# Substitutions in a minibinder against shikimate kinase

The binder covered a surface of shikimate kinase from Actinomycetota formed by two helical segments and an adjoining loop and strand. There, nonpolar side chains lay among glutamates and lysines. Every structure and outcome described here was computed, and none was measured in an experiment.

Target sequence: MKMNNSFYLCGFMGVGKTTILNNIKKQTKYRCIDLDENIEHKYGQIENIFEEKGETFFREIEEKEFFANQNKFDLISLGGGVIENDNIFENLLKSHQTIYLSLNFETLWERIKNSNRPLVSNGREVLESRYKNRIKRYEMMEYKISNENVKDTTSKVLEIMETQNV

Starting binder, 68 residues: MKSLDEVRAIAARHPGMPLFDKFRIYKRRSRAEGERSGLSEGQFLRLFIDAAEAAYDLFEELEREAAQ

Modelled complex:
């Protein structure tokens, strides 16, 4: 088992974390995991978890799975809400290897407004408030990349990973 | 942790630098001060997180003023 410190992708829902993760997984031998997909494999669809058990229960699973997988992969894609968990947030700051993928809220909303994502159903204003509350924490991360172009973003993430690993 | 005077000094020295990068300078200087003072990583983070929100807000305000 490789015991190197993991890199993390964080950012608001709809920013494209999964796309970047999958591109890197496909183009390299890096061990990559999407934390939300991992939760879904173990516990079922996140939408159903929210509906049947509530957000608090999901956040407990999320924290458990974050620490269970920490440093076992080269790159871990995180759900949009992990930044609000103080234990995870402090851990990400300590790592110095967290990459914030960014887009403006208008672009994010256009991507997700018709989705079945659990937090979208409460409307734009509620979601924008969550975005504004989260952005200060995202801005504290070691790296920030505006995800305007998936190919350019993929290349920048790889550059960061290769620079820190050598 | 670095004071809000340090935020103003960083902003004045680096006109046109993106907010994230100015904030990164603030973070790195605050960490270096914590290390010189013997803080553990956990002690540093507890103090830094509280101070950093005020620092971010001031950087944002200074960006708006510069754009006028």

At the start, binder helix 2 laid F20 against target E139, Y143 and K144 and F23 against target E139 and M140, while its K27 hydrogen-bonded to the backbone of M140. On helix 3, E41, L45 and I49 together covered target F89, L93 and K94, and A52 met target M140. Binder E53, Y56 and D57 gathered around target K136.

## Step 1: L19F/L45G

This pair was predicted to be harmful relative to the starting design. Binder L45 had rested on target L93 and K94, and glycine, with no side chain, kept neither contact. On helix 2, F19 lost the leucine's marginal contact with target E139. Binder F48 and E53 gained contacts with target L93 and M140, respectively, but these apparently did not compensate.

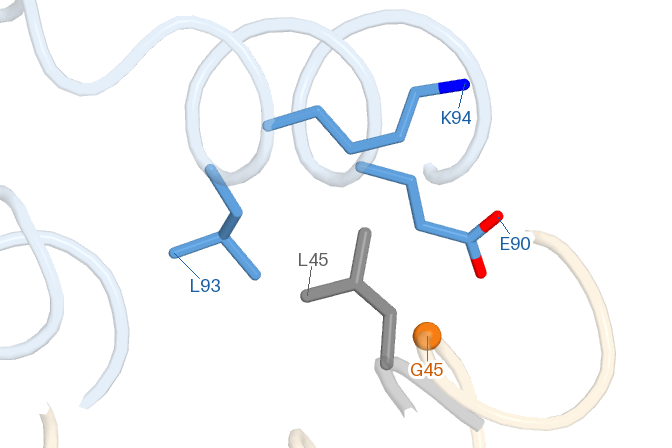
L45G beside target E90, L93 and K94, with the old side chain in gray, the new one in orange and target residues in blue. Each close-up shows one of several predicted models, with close polar atoms joined by dashes; the text goes by what most predictions agree on, which may be fewer bonds.

## Step 2: K27F

The K27F variant was expected to be a much weaker binder than the running best, and it could not be placed reliably on the target. A phenyl ring cannot donate the hydrogen bond that lysine had made to the backbone of target M140, and its bulk may also have fitted poorly.

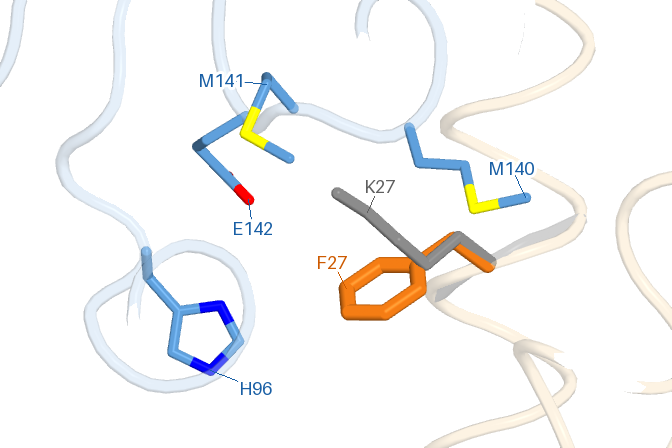
K27F, laid onto the earlier design's pose, with target H96, M140, M141 and E142.

## Step 3: F20H

Histidine at binder position 20 was predicted to be harmless but no improvement, and was not kept. Of the phenylalanine's target partners, E139, Y143 and K144, the smaller, more polar ring retained only K144. Binder E53 gained packing against target M140, which may have offset the loss.

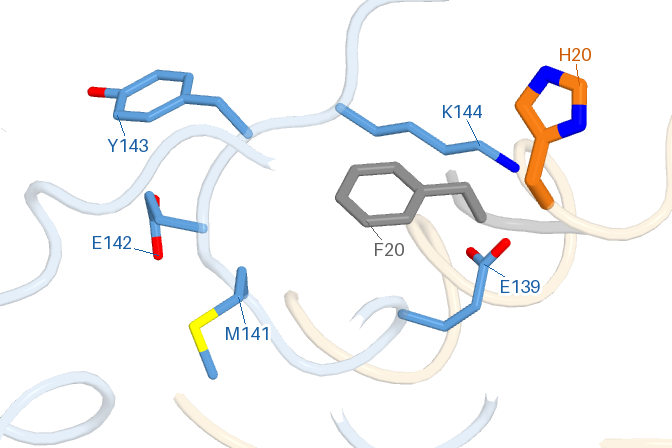
F20H with target E139, M141, E142, Y143 and K144.

## Step 4: R24Q

By the score, R24Q was about level with the running best, which stayed unchanged. The arginine on helix 2 had only grazed target E142, whereas glutamine hydrogen-bonded to the backbone of target M141. An exposed hydrogen bond competes with water, which could explain the lack of benefit.

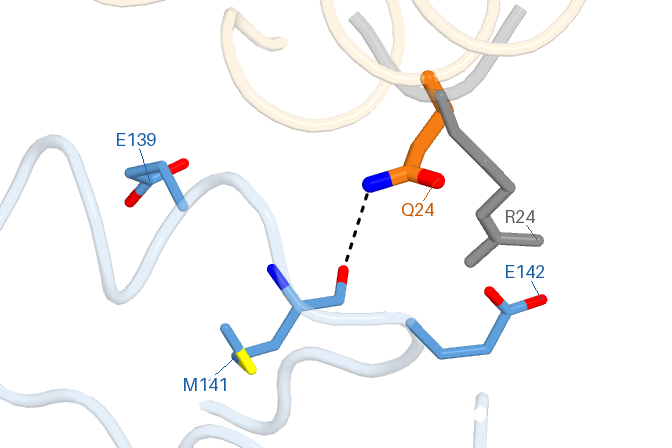
R24Q with target E139, M141 and E142.

## Step 5: R28H/E41D

Together, these substitutions were far inferior by the score and left the binding mode uncertain. Binder R28, on helix 2, had made no lasting target contact, while E41, on helix 3, had leaned on target K94. The shorter aspartate might have reached that lysine less well, but the contacts did not explain so large a decline.

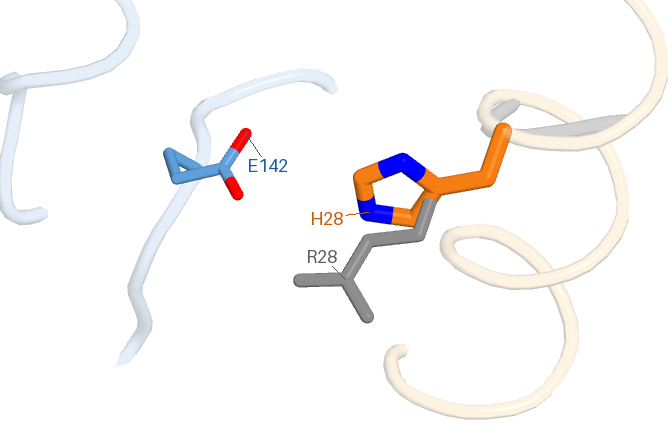
R28H, laid onto the earlier design's pose, with target E142.

## Step 6: R28K/Y56R

A weaker binder was expected from R28K/Y56R. Binder position 28 remained out of steady contact. At position 56, arginine exchanged the tyrosine's packing against target K136 and E139 for a salt bridge with E139, and binder K27 lost its hydrogen bond to target M140. The ring's broad face may have been worth more than an exposed ion pair, although Y56R was not tested alone.

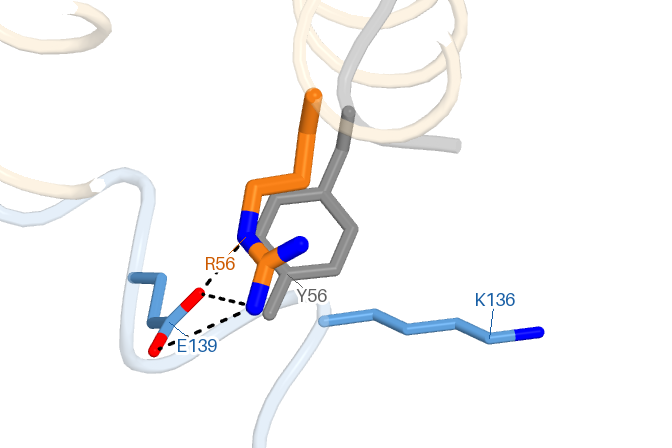
Y56R with target K136 and E139.

## Step 7: K27L/Y56N

This combination was predicted to be very harmful, and no dependable model of the complex emerged. Leucine could not supply the lysine's hydrogen bond to target M140, and asparagine lacked the ring that had covered target K136 and E139. Either loss, or both, could have been responsible.

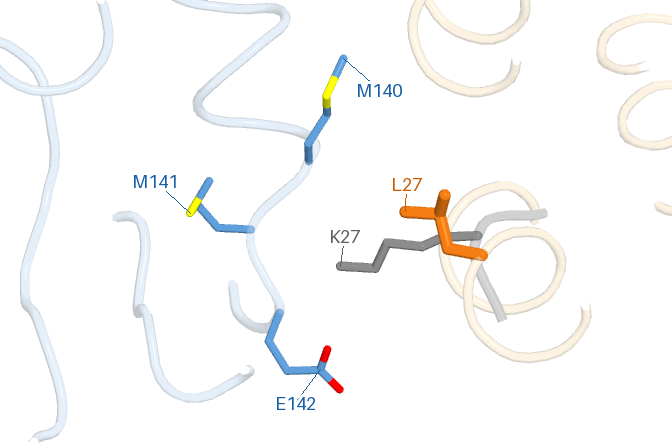
K27L, laid onto the earlier design's pose, with target M140, M141 and E142.

## Step 8: F23L

F23L was superior by the score and became the running best. Leucine on helix 2 lay against target E139 and M140, as phenylalanine had, and binder R24 gained a salt bridge with target E142. The smaller side chain possibly let the helix settle more favorably against the target loop while preserving nonpolar contact.

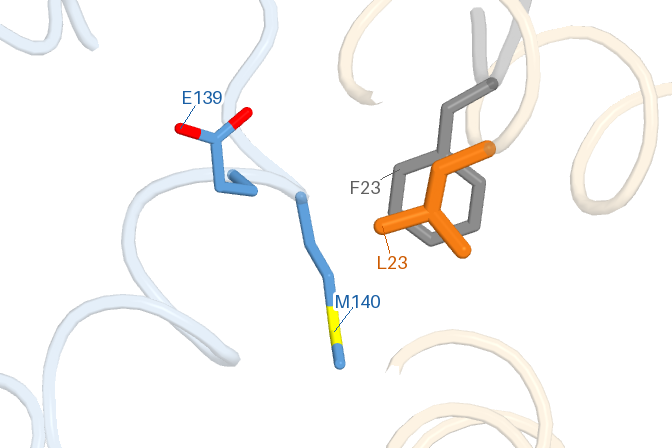
F23L with target E139 and M140.

## Step 9: L45H

Added to the F23L design, L45H was predicted to be harmful. The leucine had touched target E90, L93 and K94, and histidine kept the charged partners but lost L93. Elsewhere, binder K27 hydrogen-bonded to the backbone of target M141, binder R31 met target H96, and binder E41 formed a salt bridge with target K94, while binder R24 lost a hydrogen bond to the backbone of target E142. As with glycine in step 1, the result suggested that position 45 needed nonpolar contact with target L93.

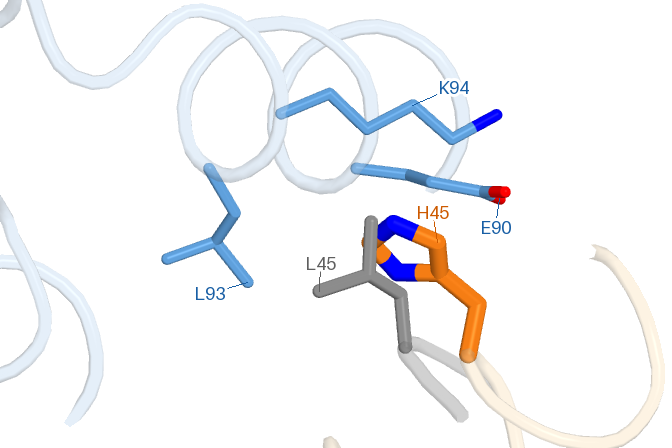
L45H with target E90, L93 and K94.

## Step 10: L23Y/Y56D

The variant was expected to be a far weaker binder, and its position on the target was unresolved. Tyrosine put a larger, more polar group where binder L23 had met target E139 and M140. Aspartate removed the ring lying on target I135, K136 and E139 and may have repelled that glutamate. The two effects could not be separated.

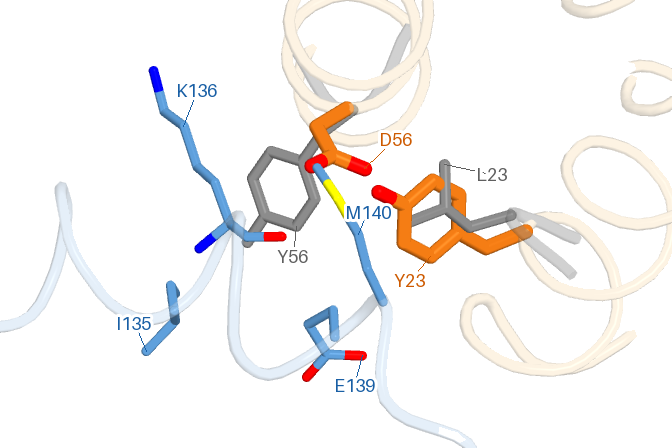
Y56D and L23Y, laid onto the earlier design's pose, with target I135, K136, E139 and M140.

## Step 11: E41D/E53L

These helix 3 substitutions were far inferior to the running best by the score, and gave no trustworthy placement. Binder E41 had contacted target K94, and E53 had brushed target R137 and M140. Leucine removed a negative charge near a basic part of the target. E41D had also featured in the large decline of step 5, which cast suspicion on it without isolating it.

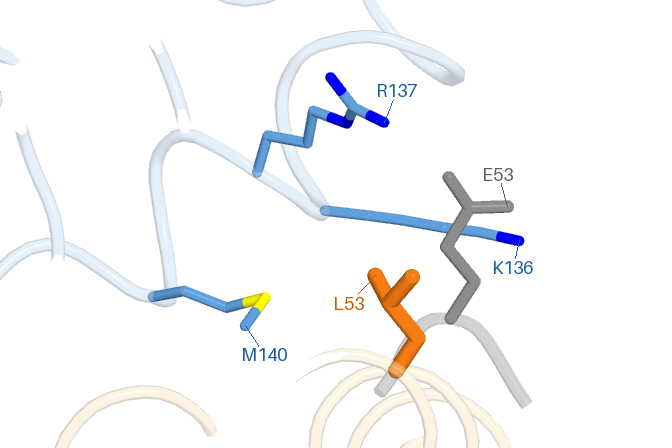
E53L with target K136, R137 and M140.

## Step 12: F20R/R46E

F20R/R46E was predicted to be strongly harmful. Binder R20 kept contact with target K144 and hydrogen-bonded to the backbone of target E139, M141 and E142, but gave up the rest of the ring's packing. On helix 3, R46E replaced a salt bridge to target E90 with a close pair of negative charges. Binder L23 also lost target E139, and binder I49 lost target L93. Repulsion was a plausible cause, though F20R may have contributed.

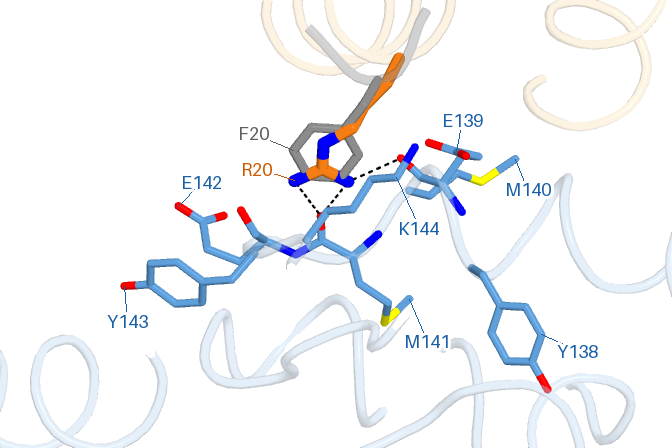
F20R with target residues Y138 through K144.

## Step 13: A52G

With A52G, the design was expected to be a stronger binder, and the substitution joined F23L in the running best. Alanine on helix 3 had sat against target M140, which glycine scarcely reached. Binder E53 gained packing against target K136, while binder I49 lost target L93. Removing the methyl group may have allowed a small shift of the helix, but the contacts offered no clear explanation.

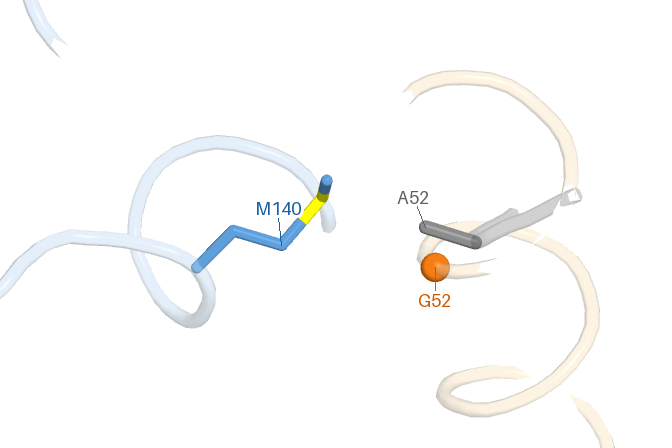
A52G with target M140.

## Step 14: L19F/Y56W

By the score this pair was much inferior, and the modelled complex was unreliable. Binder L19 had lain at the fringe of target E139, and Y56 had covered target I135, K136 and E139. Both replacements were bulkier, so crowding was possible at either site. Keeping an aromatic residue at position 56 was not sufficient in this combination.

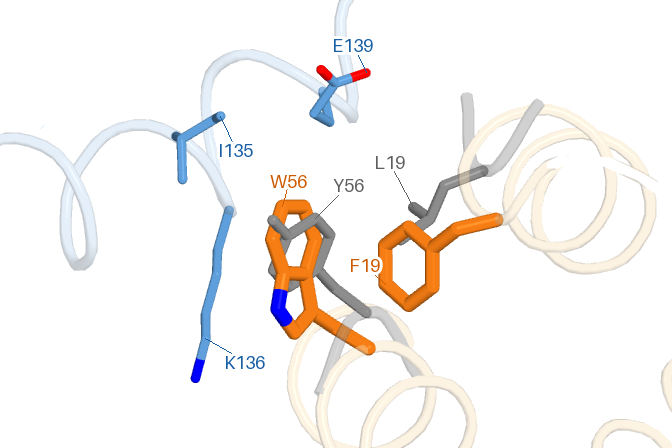
Y56W and L19F with target I135, K136 and E139.

## Step 15: G42V

G42V was predicted to be harmless, with no clear gain, and was not carried forward. Glycine and valine alike made only glancing contact with target E90, suggesting that this helix 3 position had room for a side chain but little to offer one.

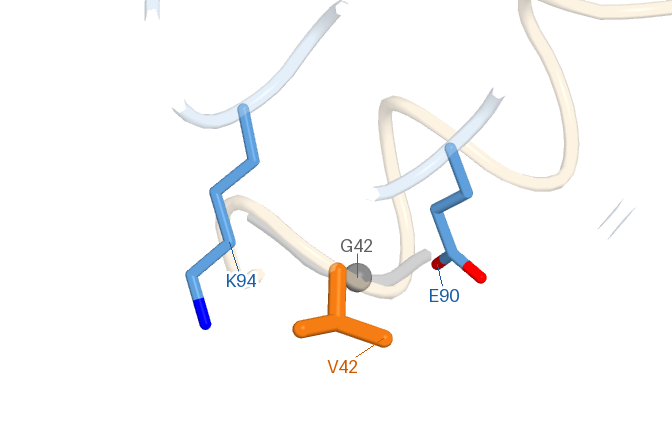
G42V with target E90 and K94.

## Step 16: L47D/F48M

These neighboring substitutions on helix 3 were predicted to be helpful, and both were kept. Binder position 47 had no stable target contact before or after. M48 lay against target M140, as the phenylalanine had, while binder K27 gained packing on M140 and recovered the backbone hydrogen bond seen at the start. Flexible methionine may have made room for the lysine, but an indirect effect of L47D could not be excluded.

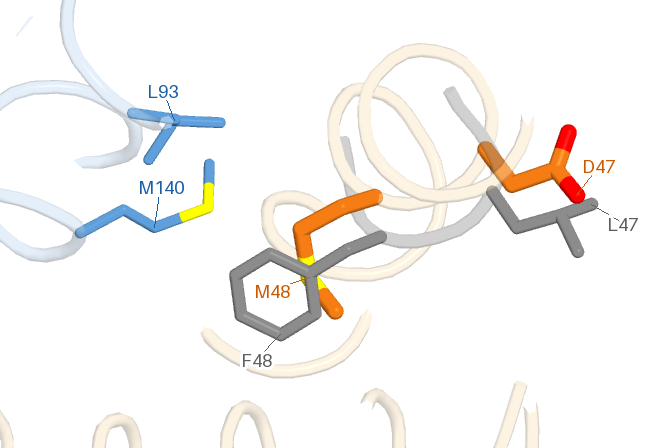
F48M and L47D with target L93 and M140.

## The design carrying F23L/L47D/F48M/A52G

The best design overall was expected to be a much stronger binder than the start, and its interface was predicted with confidence.

Final sequence: MKSLDEVRAIAARHPGMPLFDKLRIYKRRSRAEGERSGLSEGQFLRDMIDAGEAAYDLFEELEREAAQ

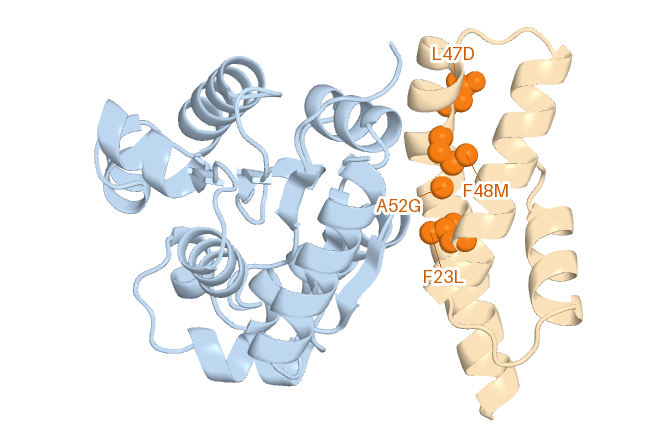
The whole final complex, with the target in pale blue, the binder in pale orange and the side chains that differ from the start as orange spheres.

## What the predictions favored

Around target E139 and M140, the predictions favored modest bulk on the binder: leucine at 23, glycine at 52 and methionine at 48, the last tested only alongside aspartate at 47. The backbone of target M140 and E142 accepted hydrogen bonds from binder K27 and R24, respectively, and glutamine was tolerated at 24. Binder F20 covered the adjoining loop and strand, where histidine served about as well.

Along the target helices, the favored binder set a nonpolar L45 against target L93, I49 against target D86 and F89, and the Y56 ring across target I135, K136 and E139. Complementary charges flanked this packing: binder R46, E53 and D57 formed salt bridges with target E90, R137 and K136, respectively, and binder E41 lay against target K94.

The clearest binder substitutions to avoid were K27F and L45H, each predicted to be harmful alone. Paired substitutions argued, less directly, against K27L, L45G, replacing Y56, shortening E41, enlarging L19 or L23, and combining arginine at 20 with a negative charge facing target E90. New polar contacts brought no predicted gain in variants that also gave up established packing at binder positions 20, 45 or 56.